The surface this nanobody covers centers on a helix of a Uma2 family endonuclease from Chloroflexota. Short strands and loops flank the helix, mixing greasy side chains with polar and charged ones. The sequence shown may be one domain of the full protein.

Target: MTTVSNKLMTAEELLKLPKGDGRRFELIRGVLIEKMPGGDPHSEAVVRTGTVLTVFSDDYDYGDVRSGEPGYRLDRDPDTVRAPDVAWFAPGRLIRGRPGFPELAPDLAVEVKSPGNSWPEVRTKAAMWLNYGSQQVWVADPPTATITIFRLNTAPVTLGEDDILDGGDLLPGFSTPVWRLFRRRR

Starting nanobody: QVQLQESGGGLVQPGGSLRLSCAASGSTRRFGIMGWYRQAPGKQREQVATIDLFGDIDYADSVKGRFTISRDNAKNTVYLQMNSLKPEDTAVYYCNARDEYEPDFQFESWGQGTQVTVSS

The predicted pose of the binder on its target:
Amino acid sequence: MTTVSNKLMTAEELLKLPKGDGRRFELIRGVLIEKMPGGDPHSEAVVRTGTVLTVFSDDYDYGDVRSGEPGYRLDRDPDTVRAPDVAWFAPGRLIRGRPGFPELAPDLAVEVKSPGNSWPEVRTKAAMWLNYGSQQVWVADPPTATITIFRLNTAPVTLGEDDILDGGDLLPGFSTPVWRLFRRRR
Amino acid sequence: QVQLQESGGGLVQPGGSLRLSCAASGSTRRFGIMGWYRQAPGKQREQVATIDLFGDIDYADSVKGRFTISRDNAKNTVYLQMNSLKPEDTAVYYCNARDEYEPDFQFESWGQGTQVTVSS
């Protein structure tokens, strides 16, 4: 549900909103949007995907992983501040410990599809990340246990749960069976 | 503020070829959909071809097989290769760039147009 205001909000004003009630917000062209909570399969996929990326980044000393906060300032005047479910940044892209919203898109954005989102909406969000500078977007779909990979100039590729998700040039040496993002080994 | 700059129009004989280019400037942002539309005298503007960030293409039936759209996302540029040109292809060709990411936050920009004339 979209909140509309006559006055556009800045990222600085977003930072000052009360945060103690558990609500999460984004800005789209200065308009405050409340994010709805994900369900249990969404939460599991987010944590599992963040985990495999974090283990990779730690083991290879390569890049940084963040969850769906703090958000990233993608545009100014009016401000756009959005966050993917999981973000990965190539080495040197983030300044550790700096307050506020980093002013870049992640090199890899991961979105976990909720039942309330259509595939056209998810495809559109993948395009948004690529528009603002992401190199890849992964869309995880828990009901089907699939990952769809979006890149510039390439038709999206969907991997099933028994396929291997390979990091290619972006995440050299990263490899995981897709099912690991959704469940334990059977 | 995004500006679209077309180039490559001109006068050509039937059966000839032209290549149109359109570069977006004023922003480093890429657009979700870029494309070409045309308007002949006395007619409504019509879609010729569109291409998205992933390479999905939609051609008007009247140009399919003769025109090829492509984009260079690093240069934020879209191209239209027009082969086997016919007199009915004569029109002003407009570049279009748009994002339809959210129903309430749509963006669209148009170029000023470039004339293509196909005459014997």

Both chains are numbered sequentially, with no antibody numbering scheme. All structures and outcomes here are computed, and none has been checked by experiment. Each mutant is compared with the parent, meaning the best design so far.

## Mutant 1: F105W

F105 sits in the binder's CDR3 and becomes a larger tryptophan. The starting design has no reliable modelled position on the target, so the old residue has no contacts to describe. The mutant ranks lower. It is just as poorly placed, leaving the drop without a structural explanation.

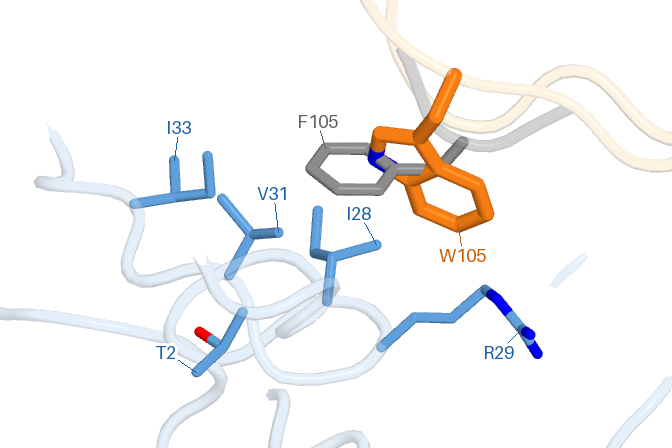
F105W near target I28, V31 and I33, with the old side chain gray, the new one orange and the target's residues blue. Only one of the repeated predictions is pictured each time, with dashes for its possible hydrogen bonds; the text goes by what most predictions agree on, which may be fewer bonds.

## Mutant 2: D56S and F107Y

D56S removes a negative charge from CDR2, while F107Y adds a hydroxyl to a CDR3 ring. Neither old residue has known partners. Predicted binding is essentially unchanged. Placement remains uncertain, so this says little about either position, and the parent stays.

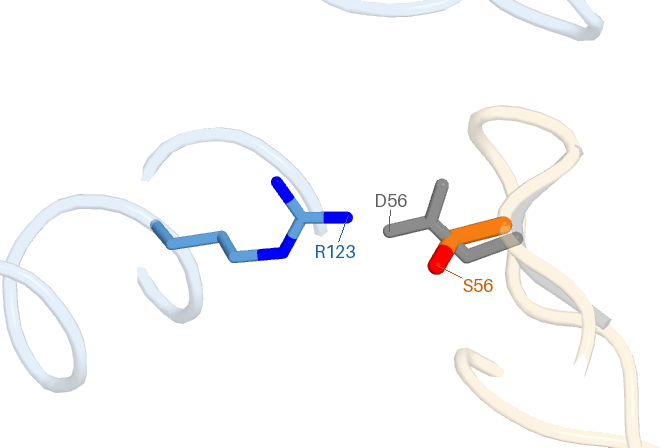
D56S beside target R123.

## Mutant 3: F105I

Back at binder position 105, still without defined contacts, a branched isoleucine replaces the ring. The modelled interface improves, and this mutant becomes the parent. The nanobody now has a credible pose, with I105 nestled against target I28, V31 and I33. These strand residues form a hydrophobic patch that seems to suit a compact side chain better than phenylalanine or tryptophan.

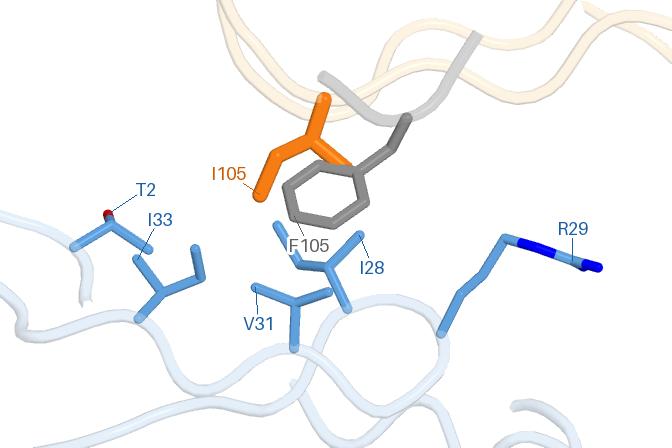
F105I with target I28, V31 and I33.

## Mutant 4: R30D

R30 in CDR1 hydrogen bonds to the backbone of target L130 and lies against N131 and L152. Swapping in aspartate is computed to be unfavorable. The pose becomes uncertain, plausibly because a short, acidic side chain can neither reach as far nor donate a hydrogen bond to a backbone carbonyl.

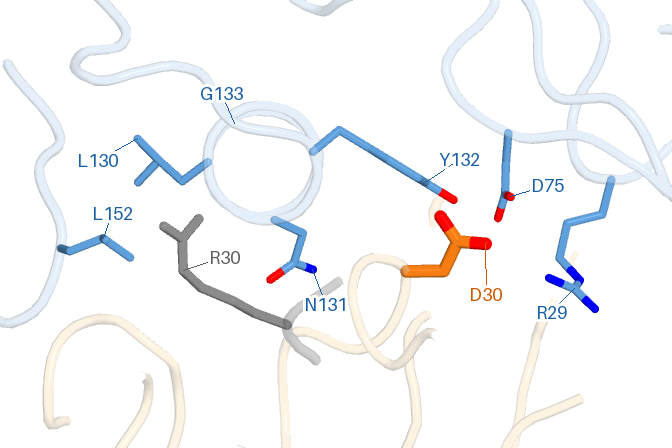
R30D, laid onto the earlier design's pose, near target L130, N131 and L152.

## Mutant 5: Y101I

Y101 in CDR3 touches target I28, R29, M128 and Y132. It also hydrogen bonds to Y132 and, through its backbone, to R82. With isoleucine here, predicted binding is reduced and the model no longer settles on a pose. Isoleucine keeps the greasiness but lacks the broad ring and hydroxyl, which probably help tyrosine bridge the target's strand and helix.

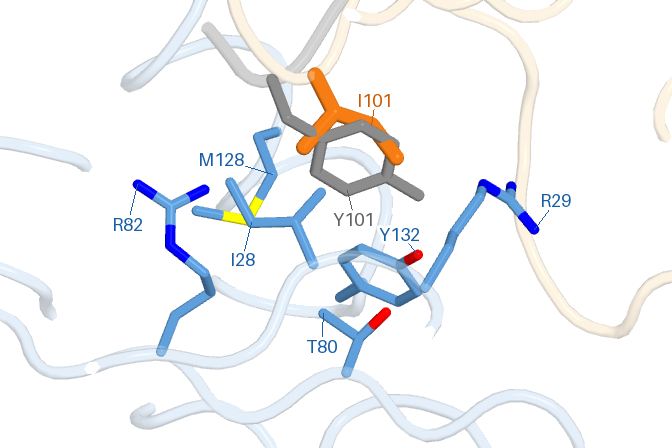
Y101I among target I28, R29, R82, M128 and Y132.

## Mutant 6: F54L

F54 in CDR2 rests on target R123, A127, L130 and F150. Changing it to leucine is predicted to be harmful. No dependable pose remains, suggesting that hydrophobicity alone is insufficient and that a flat ring covers this stretch better.

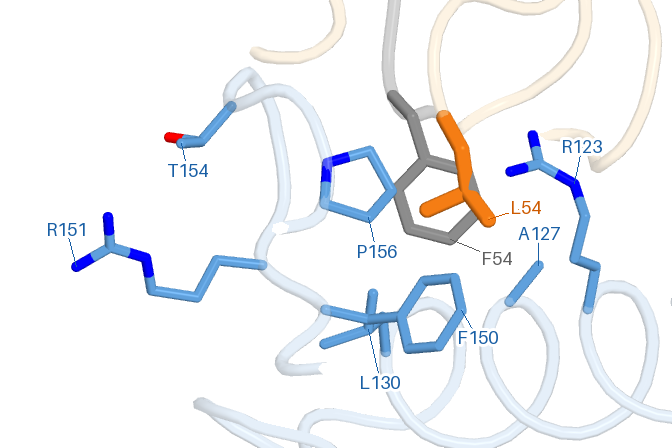
F54L with target R123, A127, L130 and F150.

## Mutant 7: D99S

The binder's D99, in CDR3, hydrogen bonds to target N131. When serine takes its place, the modelled interface deteriorates sharply and the pose is lost. Serine may be too short to keep the bond. Aspartate might also support the loop's shape, though the target contacts cannot show that.

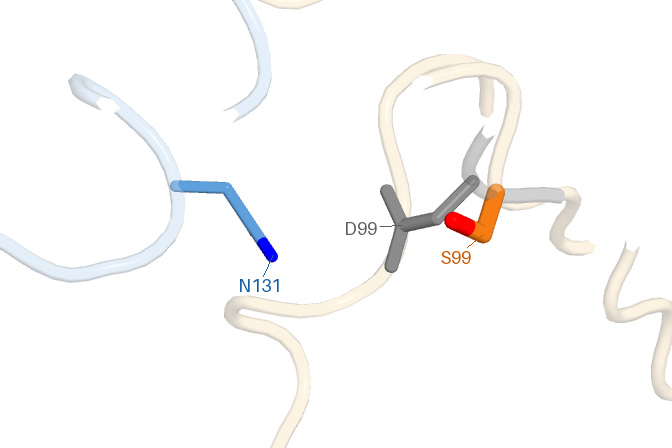
D99S beside target N131.

## Mutant 8: D52S

This substitution puts serine in place of CDR2's D52, which forms a salt bridge with target R123. The mutant ranks below the parent and cannot be placed reliably. A neutral hydroxyl is probably a poor replacement for a carboxylate facing arginine.

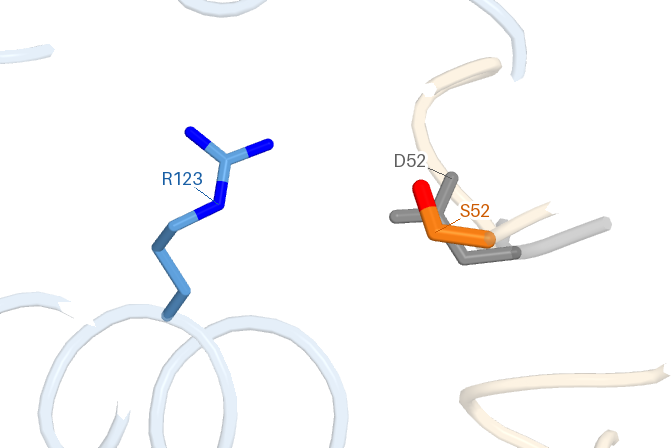
D52S beside target R123.

## Mutant 9: F107R

The ring of binder F107 leans on target R29. An arginine in its place is computed to be unfavorable, and the docking becomes uncertain. Aromatic faces pair well with arginine, whereas this substitution likely brings positive charges together.

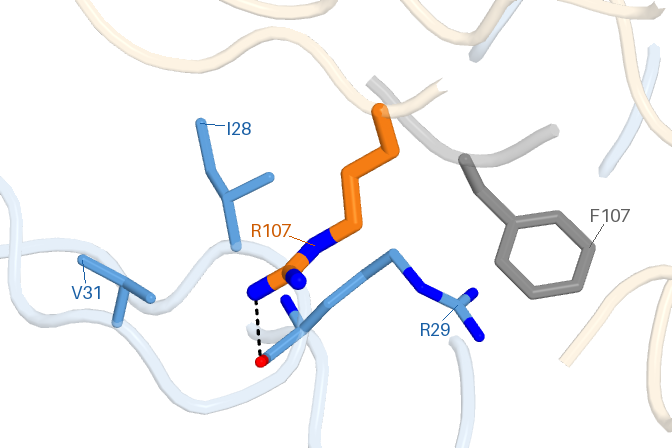
F107R near target I28, R29 and V31.

## Mutant 10: F31W and F54D

F31W enlarges a CDR1 residue that only grazes target N131. F54D puts an acid where the ring meets target R123, A127, L130 and F150. Predicted binding is greatly reduced, with no trustworthy pose left. A charge on that largely nonpolar surface is a reasonable suspect, given the leucine result, but F31W may contribute too.

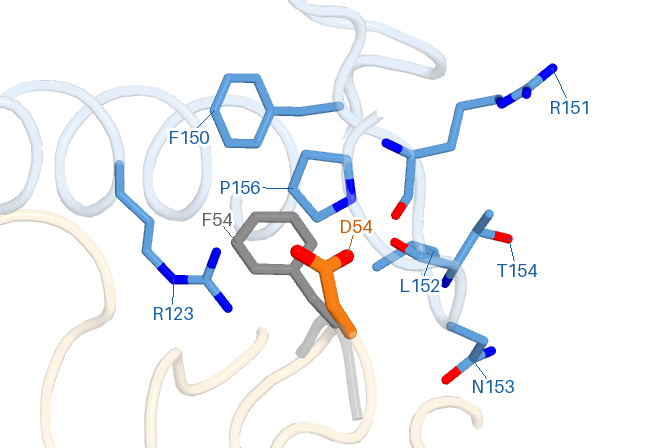
F54D, laid onto the earlier design's pose, near target R123 and F150.

## Mutant 11: G32E

G32 in CDR1 has no side chain and makes only glancing contact with target N131. Replacing it with glutamate improves the modelled interface greatly, giving a new parent that carries G32E and F105I.

E32 hydrogen bonds to target T124 and lies along T124 and A127, apparently filling room that glycine leaves empty. Other contacts shift as well. Binder R29 gains a hydrogen bond to target Y132, binder R30 a backbone bond with target N131, and I105 a contact with target R29. Binder E102 no longer sits near the like charge of target E26. Y101 gives up its packing against target Y132, and binder P103 leaves target E121. The benefit may therefore come partly from reseating the loops.

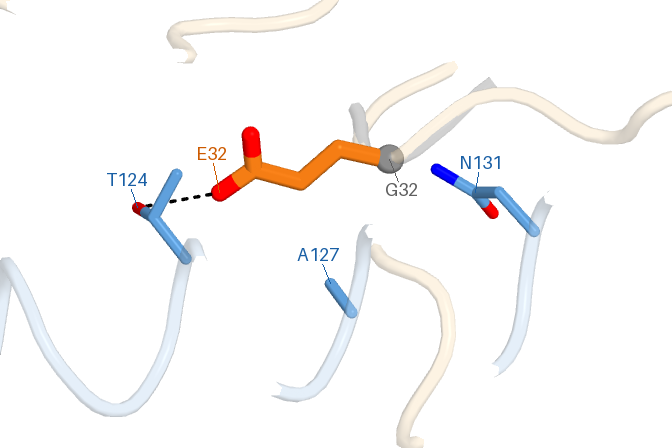
G32E with target T124, A127 and N131.

## Mutant 12: L53W

L53 in CDR2 sits against target A127 and L152, and its backbone hydrogen bonds to that of N153. Tryptophan here ranks far lower. The model loses its pose, perhaps because the bulky ring cannot fit between helix and loop without pulling the backbones apart.

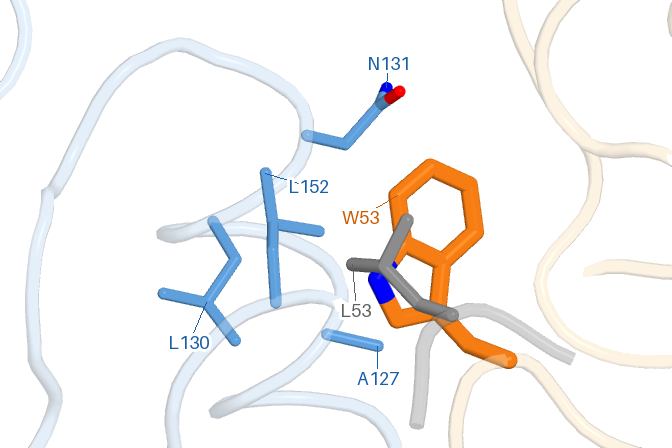
L53W among target A127, L130, N131 and L152.

## Mutant 13: L53Y and D99S

Tyrosine now replaces L53, the neighbor of target A127, L152 and N153, while serine replaces D99, the partner of target N131. Together they are predicted to be very harmful, and placement is again unreliable. D99S was costly alone in an earlier parent, so this mutant cannot establish whether tyrosine fits at position 53.

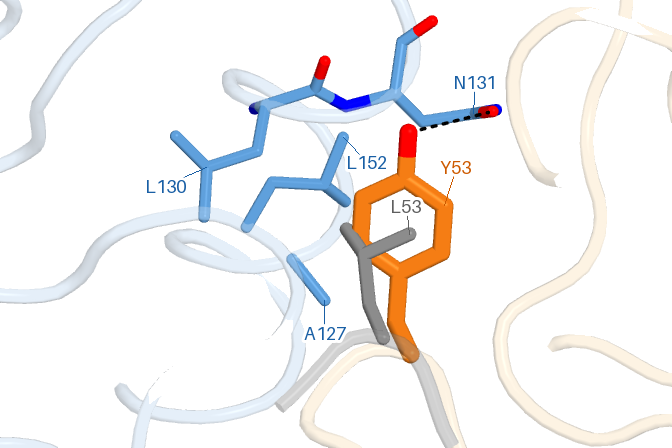
L53Y among target A127, L130, N131 and L152.

## Mutant 14: R29F and I105L

The binder's R29, in CDR1, forms a salt bridge with target D75 and both touches and hydrogen bonds to Y132, although it lies close to the target's own R29. It becomes phenylalanine. I105, which contacts target I28, R29, V31 and I33, becomes leucine. The modelled interface deteriorates badly.

A pose survives, with F29 against target R29 and Y132, and L105 still on I28, V31 and I33. Binder D99 gains a salt bridge to target R29, and binder E100 and Y101 reach target T124. However, the old arginine's bonds are gone, and binder R30 loses its hold on target L130 and N131. Lost CDR1 bonding seems the likelier cause, though neither substitution is tested alone.

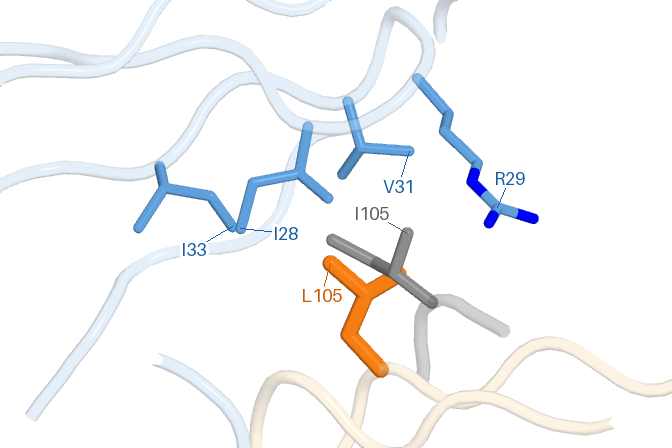
I105L with target I28, R29, V31 and I33.

## Mutant 15: F107L

Leucine replaces the binder's F107, whose ring lies on target R29. Predicted binding is much reduced. L107 finds no lasting partner, I105 slips off target R29, and binder R29 loses its hydrogen bond to target Y132, although binder R30 gains a backbone bond to target N131. Taken with the arginine mutant, this suggests that position 107 needs an aromatic face.

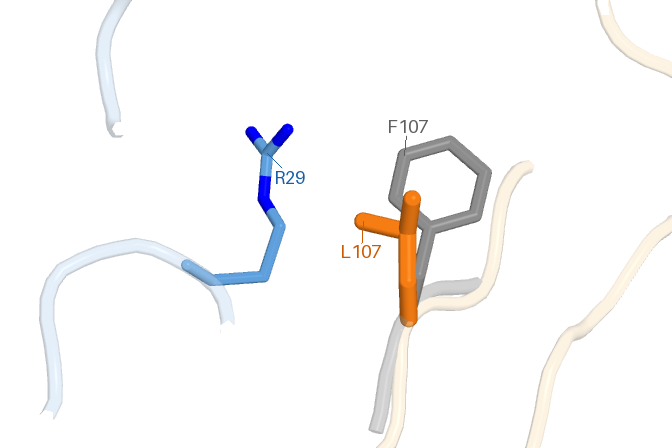
F107L beside target R29.

## Mutant 16: F54Y and F107W

F54Y adds a hydroxyl to the ring touching target R123, A127, L130, F150 and, in this parent, R151. F107W enlarges the ring on target R29. The pair is predicted to be helpful, and both are kept.

Y54 retains the packing except at R151. It adds hydrogen bonds to the backbone of target R123 and A127, and its own backbone pairs with that of T154. W107 stays on target R29, while I105 loses that contact. The new bonds offer a plausible explanation, but the credit cannot be divided between the substitutions.

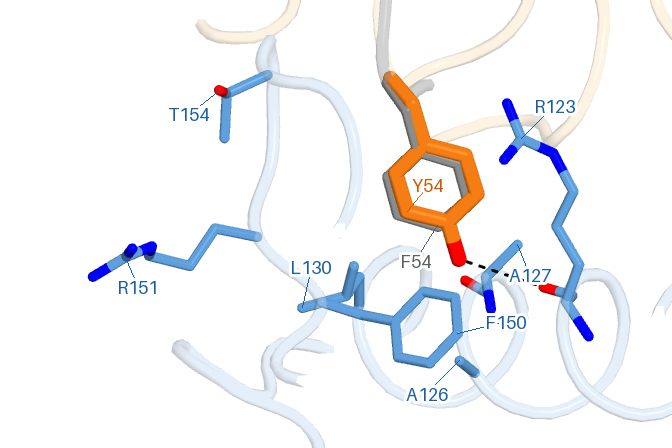
F54Y with target R123, A127, L130, F150 and T154.

## What this target wants

The best design carries G32E, F54Y, F105I and F107W. It ranks far above the start and has a confidently modelled interface.

Final nanobody: QVQLQESGGGLVQPGGSLRLSCAASGSTRRFEIMGWYRQAPGKQREQVATIDLYGDIDYADSVKGRFTISRDNAKNTVYLQMNSLKPEDTAVYYCNARDEYEPDIQWESWGQGTQVTVSS

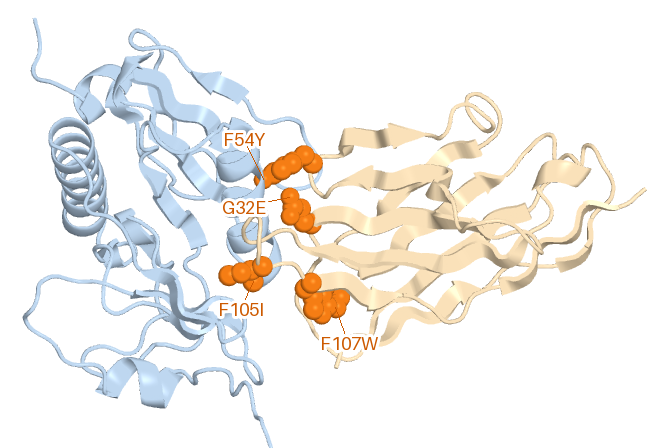
The final complex, with the target pale blue, the binder pale orange and side chains that differ from the start as orange spheres.

Along the target's helix, the predictions favor polar partners with enough reach: binder E32 for T124, D99 for N131, and R30 for the backbone of L130. Binder D52 pairs with target R123, as does D56, though the latter's importance is unresolved. Binder R29 supplies a positive charge for target D75.

Between the helix and target F150 and L152, they favor leucine at binder position 53 and an aromatic ring at 54. On the strand side, they favor a compact isoleucine at 105 for target I28, V31 and I33, tyrosine at 101 to span I28, M128 and Y132, and an aromatic at 107 for target R29.

The predictions argue against tryptophan at binder positions 53 and 105, aliphatic replacements for the rings at 54, 101 and 107, serine at 52 or 99, an acid at 30, and a positive charge at 107.